# Reading a nanobody interface through its mutations

The target is the ribonuclease P protein component from Flavobacteriales.

Target sequence: MSYTYPKSERLKSKKDITSLFEKGKWQTCGNIRLIFTEAGASKIGVSVSKRYFKKATDRNRVKRLLRECYRLNKELFHQKFGATPHAMIFWVSAEMPKKYQLVEEDFIKLCKK

Starting nanobody, numbered sequentially along the chain: EVQLVESGGGLVQPGGSLTLSCAASGFISGIMGMAWYRQAPGKKRELVAGIFVADFLFYMDSVKGRFTISRDNAKNSVYLQMNSLRAEDTAVYYCAAAVNGPRGRPYWGQGTLVTVSS

The predicted pose of the binder on its target:
């Protein structure tokens, strides 16, 4: 079981992001929103808006929590969304999560539904 | 079910400006994002600009710096401000709403024609 999130799994290219938003399906749970599509390689991105957190350090903290959720729950994520998806994970609340486990609870629910 | 009503298209000279509007009604709570697509005669429909959950913004390269997408949540509407219009921007512009659920395809408006010609 791998708990890594290497550069090769990061969704960055504009072409891939464009295709994801054109073809993808949405899922929601709590403060997490996900868009995903079947693709040829696993590429995952995260996003947190200035609308929710004005400070870049706060946005980066939430982004790290989302990446950690994916990294630690890859098997569950891929059971639900496929072995080689493109996906973007969003946080949609101005409430700063107090600890990792609160974010992970929503993430695991997303992967099970 | 989501209904989308577009407006604001028309004839404009090169270098001119137009504002497109798209008002959404119906099942608003399921909308994950709204976007503008365009289709010129003989070409495939292409994503021009979008605004999605968490204020994630997308612009195609040829419109960056010229077009601005914005939204008014109180009116459930999105706007596309189009400046410095060029002949190649001539197309039917479609508003689309991406929704949560198993359907996987967005809802579409009927389209509004934008013609840029001298």
């Amino acid at each position: 079981m791998s708990y890594t999130y290497p550069k090769s799994e990061r969704l960055k290219s504009k072409k891939d992001i464009t295709s994801l938003f054109e073809k993808g399906k949405w899922q929601t749970c709590g403060n997490i929103r996900l868009i995903f599509t079947e693709a040829g390689a696993s590429k995952i991105g995260v996003s947190v808006s200035k609308r929710y957190f004005k400070k870049a350090t706060d946005r980066n903290r939430v982004k790290r929590l989302l990446r950690e959720c994916y990294r630690l729950n890859k098997e569950l994520f891929h059971q639900k969304f496929g072995a080689t998806p493109h996906a973007m994970i969003f946080w949609v609340s101005a409430e700063m999560p107090k600890k990792y486990q609160l974010v992970e609870e929503d993430f695991i629910k997303l992967c099970k539904k | 079910e989501v209904q989308l009503v577009e407006s604001g298209g028309g004839l404009v000279q090169p270098g001119g400006s137009l504002t497109l509007s798209c008002a959404a009604s119906g099942f608003i709570s399921g909308i994950m994002g709204m976007a503008w697509y365009r289709q010129a005669p003989g070409k495939k429909r292409e994503l021009v600009a979008g605004i999605f959950v968490a204020d994630f913004l997308f612009y195609m390269d040829s419109v960056k710096g010229r077009f601005t997408i914005s939204r008014d949540n109180a009116k459930n509407s999105v706007y596309l401000q189009m400046n410095s219009l060029r002949a190649e921007d001539t197309a039917v512009y479609y508003c689309a709403a991406a929704v949560n659920g198993p359907r996987g395809r967005p809802y579409w408006g009927q389209g509004t024609l934008v013609t840029v010609s001298s």

All structures and effects on binding described here are computed predictions, not measurements.

## 1. M32V and D55E

The first design combines M32V and D55E, and predicted affinity decreases sharply. In the starting nanobody, M32 in CDR1 rests against target W26 and T28, while D55 in CDR2 forms a hydrogen bond with target S49 and a salt bridge with R51. Valine shortens the first side chain, and glutamate pushes the second one's charge farther out. Either could spoil the fit, but the variant cannot be placed reliably on the target. The start remains the parent sequence, the best design so far and the basis for the next.

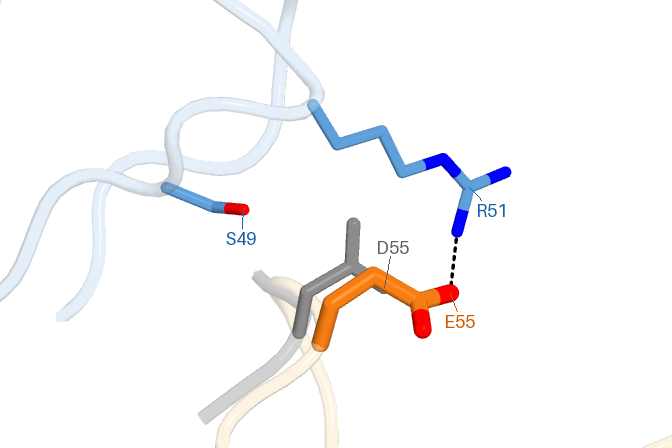
D55E beside target S49 and R51, with the old side chain in gray, the new one in orange and target residues in blue. Dashes in these pictures mark polar contacts in a single prediction; the text counts only contacts that most of the models share.

## 2. F52R

With F52R in CDR2, the modelled interaction gets much weaker. The parent's F52 lies against target F21, pairing one aromatic ring with another. Arginine brings a charge that is probably costly to bury there, although the variant has no dependable pose to confirm this. F52 stays.

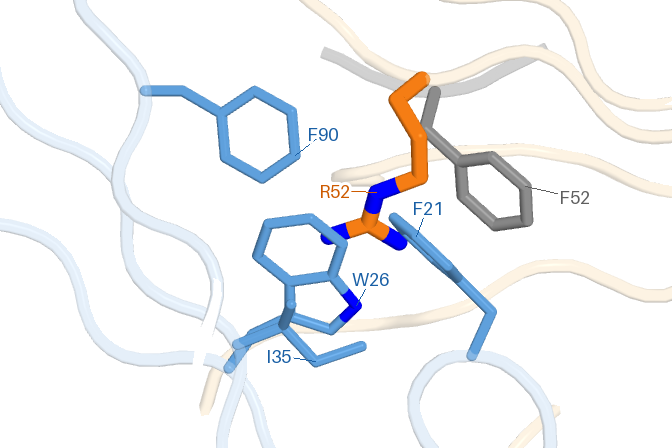
F52R laid onto the parent's pose, with target F21, W26, I35 and F90.

## 3. M32I

M32I on its own is predicted to be strongly deleterious. Isoleucine is hydrophobic like methionine, but it is shorter and branches next to the backbone. Reaching target W26 and T28 may be easier for a more flexible side chain. That is an inference, since the new binding geometry is uncertain, and the mutation is dropped.

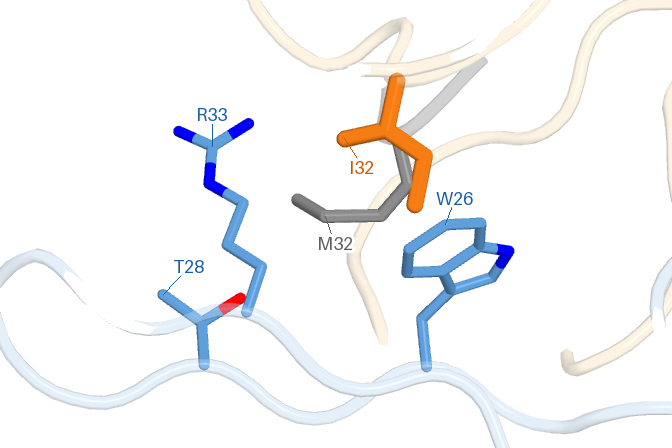
M32I near target W26, T28 and R33.

## 4. F56I and A98Y

Predicted affinity decreases when F56I in CDR2 is paired with A98Y in CDR3. The binder's F56 sits in a hydrophobic patch made of target I17, F21, M88 and F90, whereas its A98 only grazes target W26. The design thus removes a ring from a well-packed site and adds one at the margin. No trustworthy pose emerges, and neither mutation is kept.

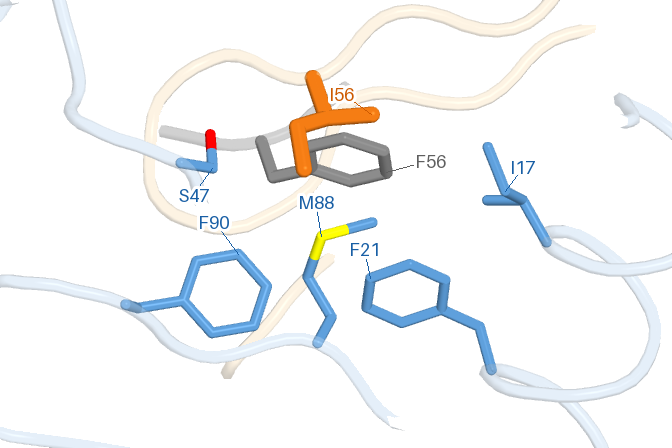
F56I among target I17, F21, S47, M88 and F90.

## 5. F52I and V99Y

F52I and V99Y together make the modelled interaction far weaker. Isoleucine keeps position 52 nonpolar but lacks the flat ring that meets target F21. In CDR3, tyrosine adds bulk where V99 just brushes target W26. Lost aromatic packing would fit the result for F52R too, but the complex is too uncertain to rule out crowding at position 99. The parent sequence is unchanged.

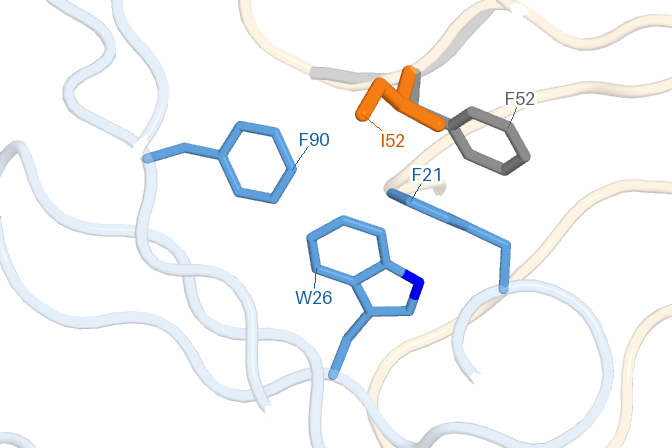
F52I superimposed on the parent's pose, with target F21, W26 and F90.

## 6. N100H and G101T

The neighbouring CDR3 mutations N100H and G101T are predicted to be deleterious. In the parent, N100 hydrogen-bonds to target T28, and the binder's G101 makes slight contact with target W26. Histidine may not reproduce that bond, and threonine restricts a backbone that glycine leaves flexible. Neither idea can be checked without a reliable pose, and both mutations are discarded.

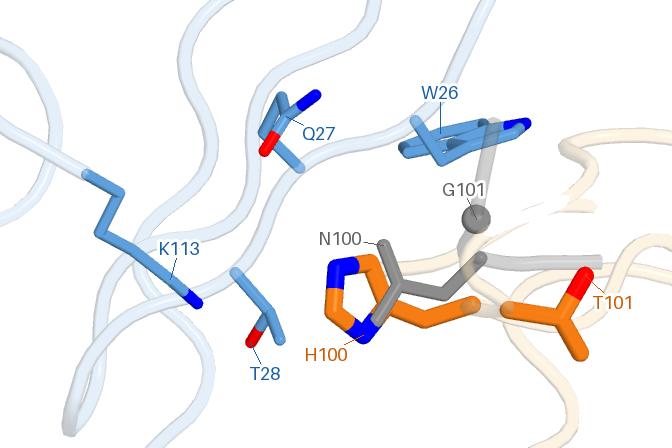
N100H and G101T with target W26, Q27, T28 and K113.

## 7. M32L and V53G

Combining M32L with V53G brings a large decrease in predicted affinity. V53 in CDR2 nestles against target W26, R33 and F90, and glycine leaves no side chain to fill that space. Leucine meanwhile reshapes binder position 32, which also touches target W26. Packing around this tryptophan may suffer from both changes, though the variant's placement is unresolved. The parent keeps M32 and V53.

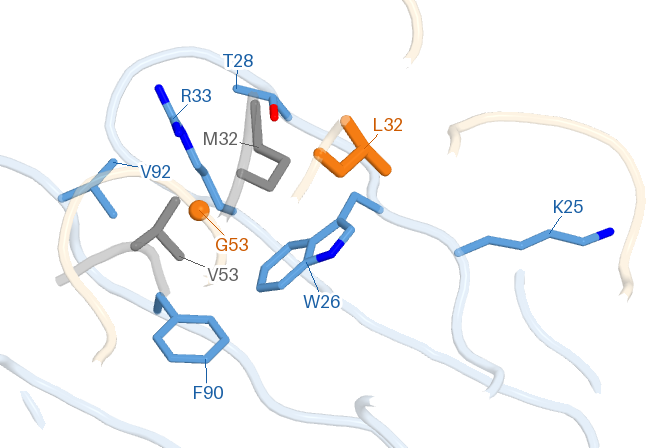
V53G and M32L around target W26, T28, R33 and F90.

## 8. F56I

This design carries F56I alone, and the modelled interaction gets much weaker. Its pose is uncertain, but hydrophobicity by itself appears insufficient for the patch around target F21, M88 and F90, which seems to need a broad ring. The loss is larger than in design 4, hinting that A98Y offsets some of the damage there. F56I is not retained.

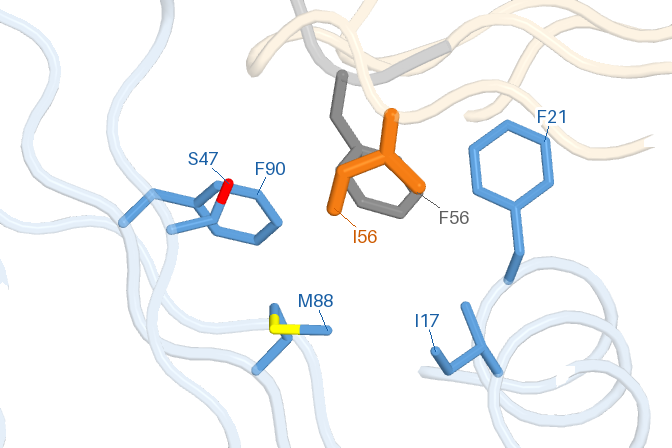
F56I facing target I17, F21, S47, M88 and F90.

## 9. V53M and N100M

V53M with N100M is predicted to be roughly neutral. The binder's M53 keeps contact with target F90 and trades W26 and R33 for V92. Its M100 gives up the hydrogen bond to target T28 and only skims that residue and R33.

The whole nanobody also shifts. Framework Y37 now meets target E22, while framework L47 moves from E22 to target T18. Binder A54 loses its backbone hydrogen bond to target S49, and binder D55 no longer presses against target R51. The gains and losses seem to cancel, so the parent sequence stands.

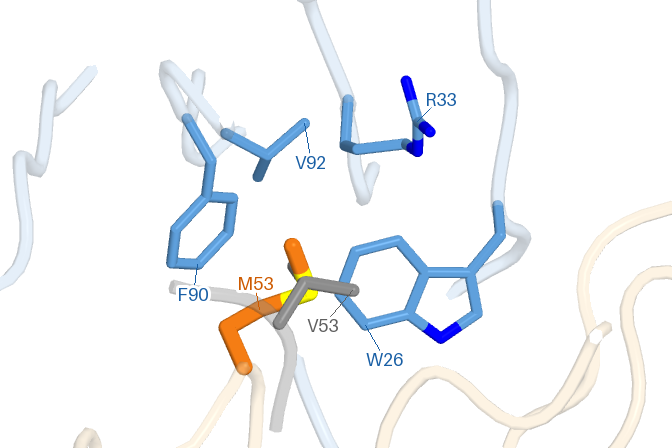
V53M with target W26, R33, F90 and V92.

## 10. N100F

Predicted affinity decreases with the single mutation N100F. A phenylalanine side chain cannot hydrogen-bond to target T28, but the previous design loses that bond too, with little net effect. The rigid, bulky ring may be the added problem, or V53M may have compensated earlier. The model offers no firm geometry to decide between these, and N100 stays.

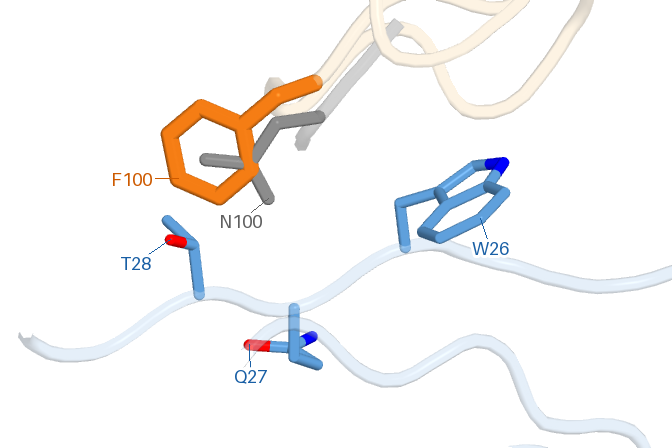
N100F next to target W26, Q27 and T28.

## 11. F56Y

F56Y is predicted to be strongly beneficial. Tyrosine preserves the ring that lies against target F21, M88 and F90, although contact with I17 drops out in this model. Nearby, binder A54 gains contact with target Y52, and the backbone of binder Y59 forms a hydrogen bond with target K14.

The added hydroxyl has no evident hydrogen-bond partner, so the gain may come from a subtle reseating of CDR2 in this particular sequence. The F56Y design becomes the parent sequence.

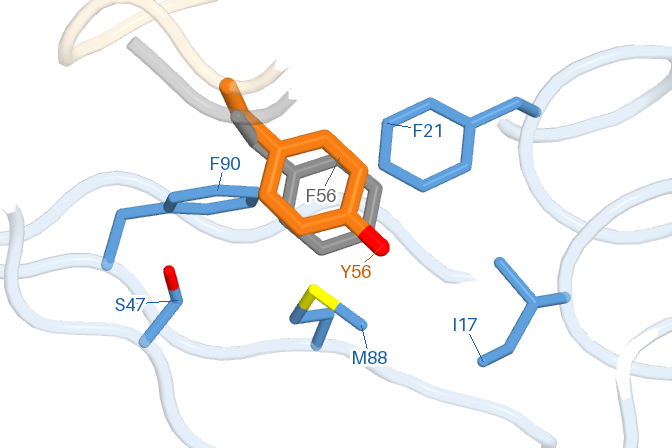
F56Y surrounded by target I17, F21, S47, M88 and F90.

## 12. S29F and P102E

Adding S29F in CDR1 and P102E in CDR3 makes the modelled interaction stronger. Neither position touches the target consistently, before or after, so the contacts do not explain the result. An effect on loop shape is possible, since replacing proline frees the backbone, but the two mutations are not tested separately. Both are carried forward.

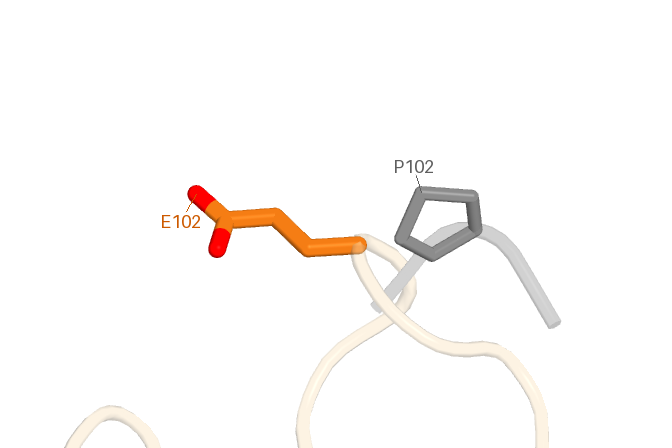
P102E, with no target residue close enough to be drawn.

## 13. F58L and R105F

With F58L in CDR2 and R105F in CDR3, predicted affinity increases. The parent's F58 lies along target K14 and T18, whereas the smaller L58 meets target F21 and joins the hydrophobic cluster around it. Binder R105 has no lasting contact, but F105 settles against target E22, presumably along the nonpolar part of that side chain. Either change could improve packing on this helical part of the target, and both enter the parent sequence.

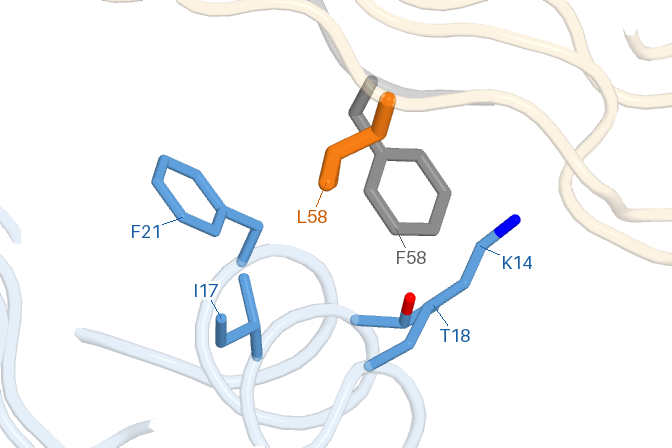
F58L alongside target K14, I17, T18 and F21.

## 14. N100T and R103W

N100T and R103W leave predicted affinity about where it was. In the parent's CDR3, R103 leans on target K25 and forms a salt bridge with E38. Tryptophan loses the charge pair but spreads over target G24, K25, F36 and T37. Binder T100 makes only glancing contacts in place of the hydrogen bond to target T28, while binder M32 picks up contact with T28. Broader packing may balance the lost polar interactions, and the parent is retained.

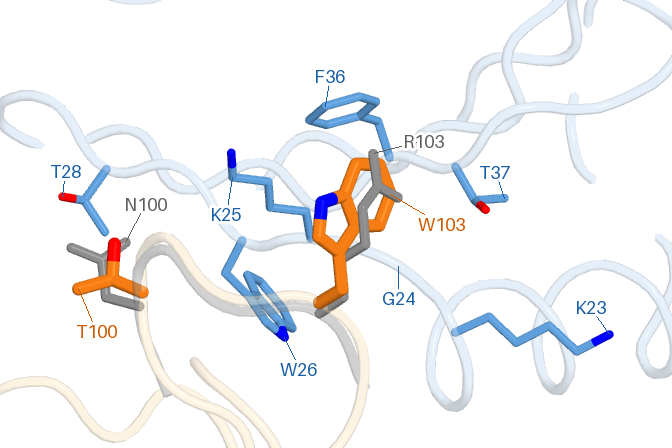
R103W and N100T with target G24, K25, W26, T28, F36 and T37.

## 15. M32N and N100E

The pair M32N and N100E is predicted to be neutral. Binder N32 still touches target W26 but no longer reaches R33. Binder E100 lies against target Q27 and T28, hydrogen-bonding to both the side chain and the backbone of T28. These added contacts may make up for a loss at position 32, or asparagine may simply be tolerated there. Neither mutation is adopted.

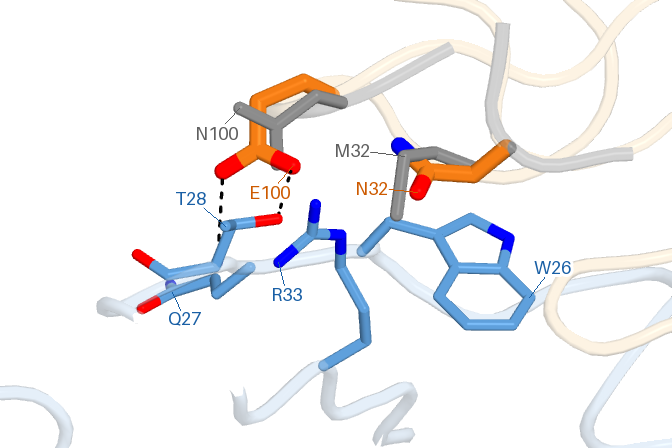
N100E and M32N near target W26, Q27, T28 and R33.

## 16. N100D and R103I

The modelled interaction holds steady with N100D and R103I. Aspartate is nearly the same shape as asparagine and keeps the hydrogen bond to target T28. Isoleucine maintains contact with target K25 but cannot pair with E38. As in design 14, that salt bridge disappears at no clear net cost, suggesting that it is dispensable. The parent sequence stays as it is.

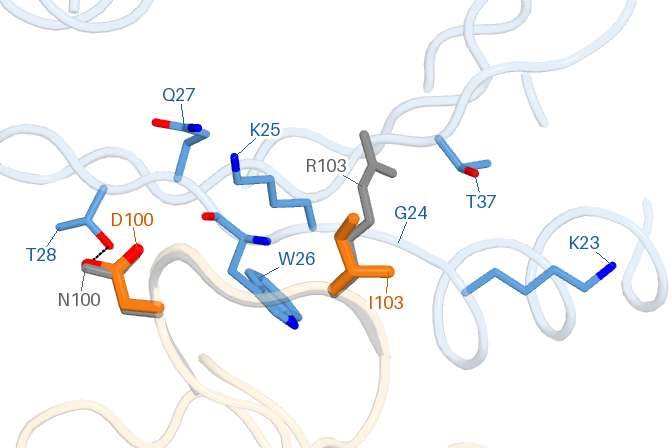
R103I and N100D with target G24, K25, W26, Q27 and T28.

## 17. D55E and F105Y

D55E and F105Y produce no clear change in predicted affinity. Binder E55 retains the salt bridge to target R51 and also rests against that arginine. Binder Y105 stays on target E22 and adds a hydrogen bond to the backbone of target F21. A new bond need not bring a net gain, because polar groups give up water to form it.

The tolerance of D55E here points toward M32V as the larger problem in design 1, though the surrounding sequence differs. Neither mutation is carried forward.

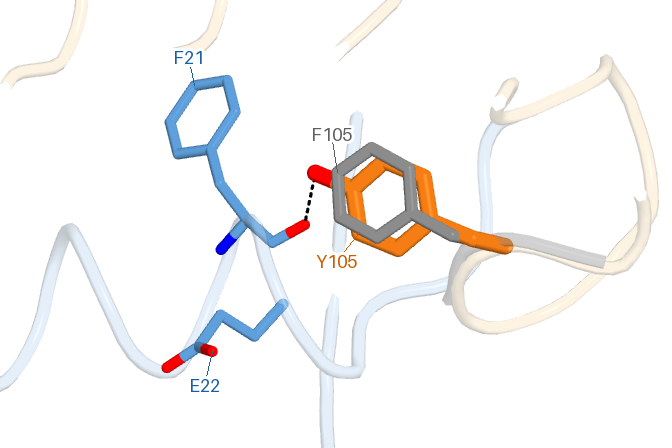
F105Y beside target F21 and E22.

## 18. A54V and Y56F

A54V combined with the reversion Y56F is predicted to be about neutral. Either ring at binder position 56 now contacts target I17, F21, M88 and F90. Binder V54 touches target R51 and Y52 but lacks alanine's backbone hydrogen bond to S49. Binder D55 bonds to S49 instead and loses its salt bridge to R51. Elsewhere, binder M32 and N100 gain packing against target T28, and binder V53 loses target R33.

Given the large effect in design 11, the value of the hydroxyl seems to depend on context. A54V or the mutations adopted in between may cover for its absence. The parent sequence is kept.

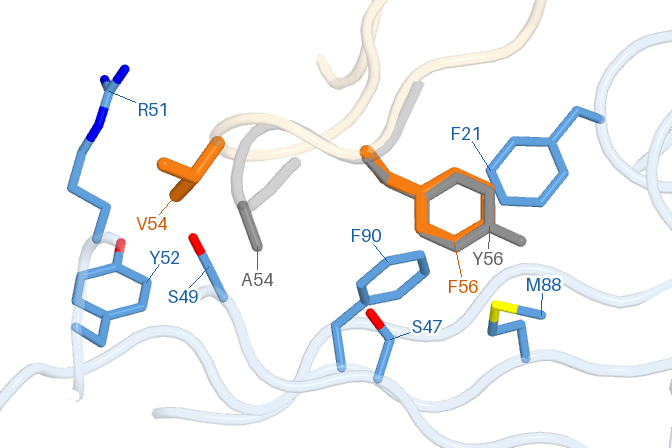
Y56F and A54V with target F21, S49, R51, Y52, M88 and F90.

## The best design and what this target wants

Design 13 ranks best overall. It carries S29F, F56Y, F58L, P102E and R105F, its interface is modelled with confidence, and its predicted affinity is far higher than that of the start.

Final sequence: EVQLVESGGGLVQPGGSLTLSCAASGFIFGIMGMAWYRQAPGKKRELVAGIFVADYLLYMDSVKGRFTISRDNAKNSVYLQMNSLRAEDTAVYYCAAAVNGERGFPYWGQGTLVTVSS

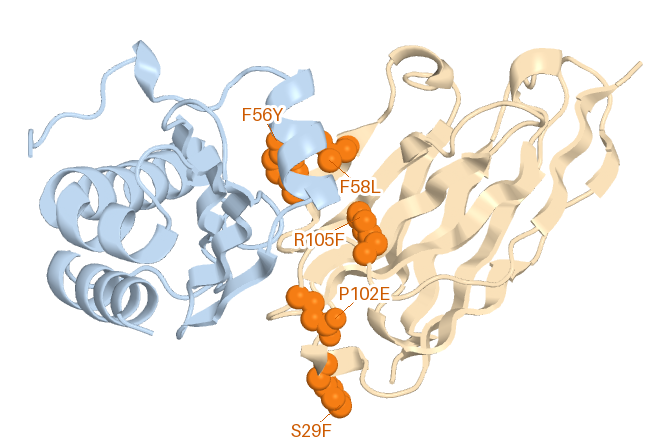
The final complex, with the target in pale blue, the binder in pale orange and side chains that differ from the start as orange spheres.

The predictions favor a hydrophobic CDR2 covering the target surface formed by I17, F21, W26, M88 and F90. On the binder, that means phenylalanine at 52, a nonpolar side chain such as valine at 53, and an aromatic ring at 56, where tyrosine is much better than phenylalanine in one setting and comparable in another. Methionine at 32 extends the packing over target W26. Binder L58 and F105 are favored as a pair against target F21 and E22, while binder F29 and E102 help as a pair without steady contact.

The surrounding polar contacts look more adaptable. An acidic residue at binder position 55 complements target R51, and binder Y59 and D61 engage target K14. At binder position 100, asparagine, aspartate and glutamate can each hydrogen-bond to target T28. Position 103 accepts varied side chains that stay against target K25.

The predictions argue against isoleucine at 32 or 56, arginine at 52 and phenylalanine at 100. Paired mutations also cast doubt on valine or leucine at 32, isoleucine at 52, glycine at 53 and histidine at 100. At the center of this interface, they favor preserving side-chain shape, since even one hydrophobic residue in place of another can sharply reduce predicted affinity.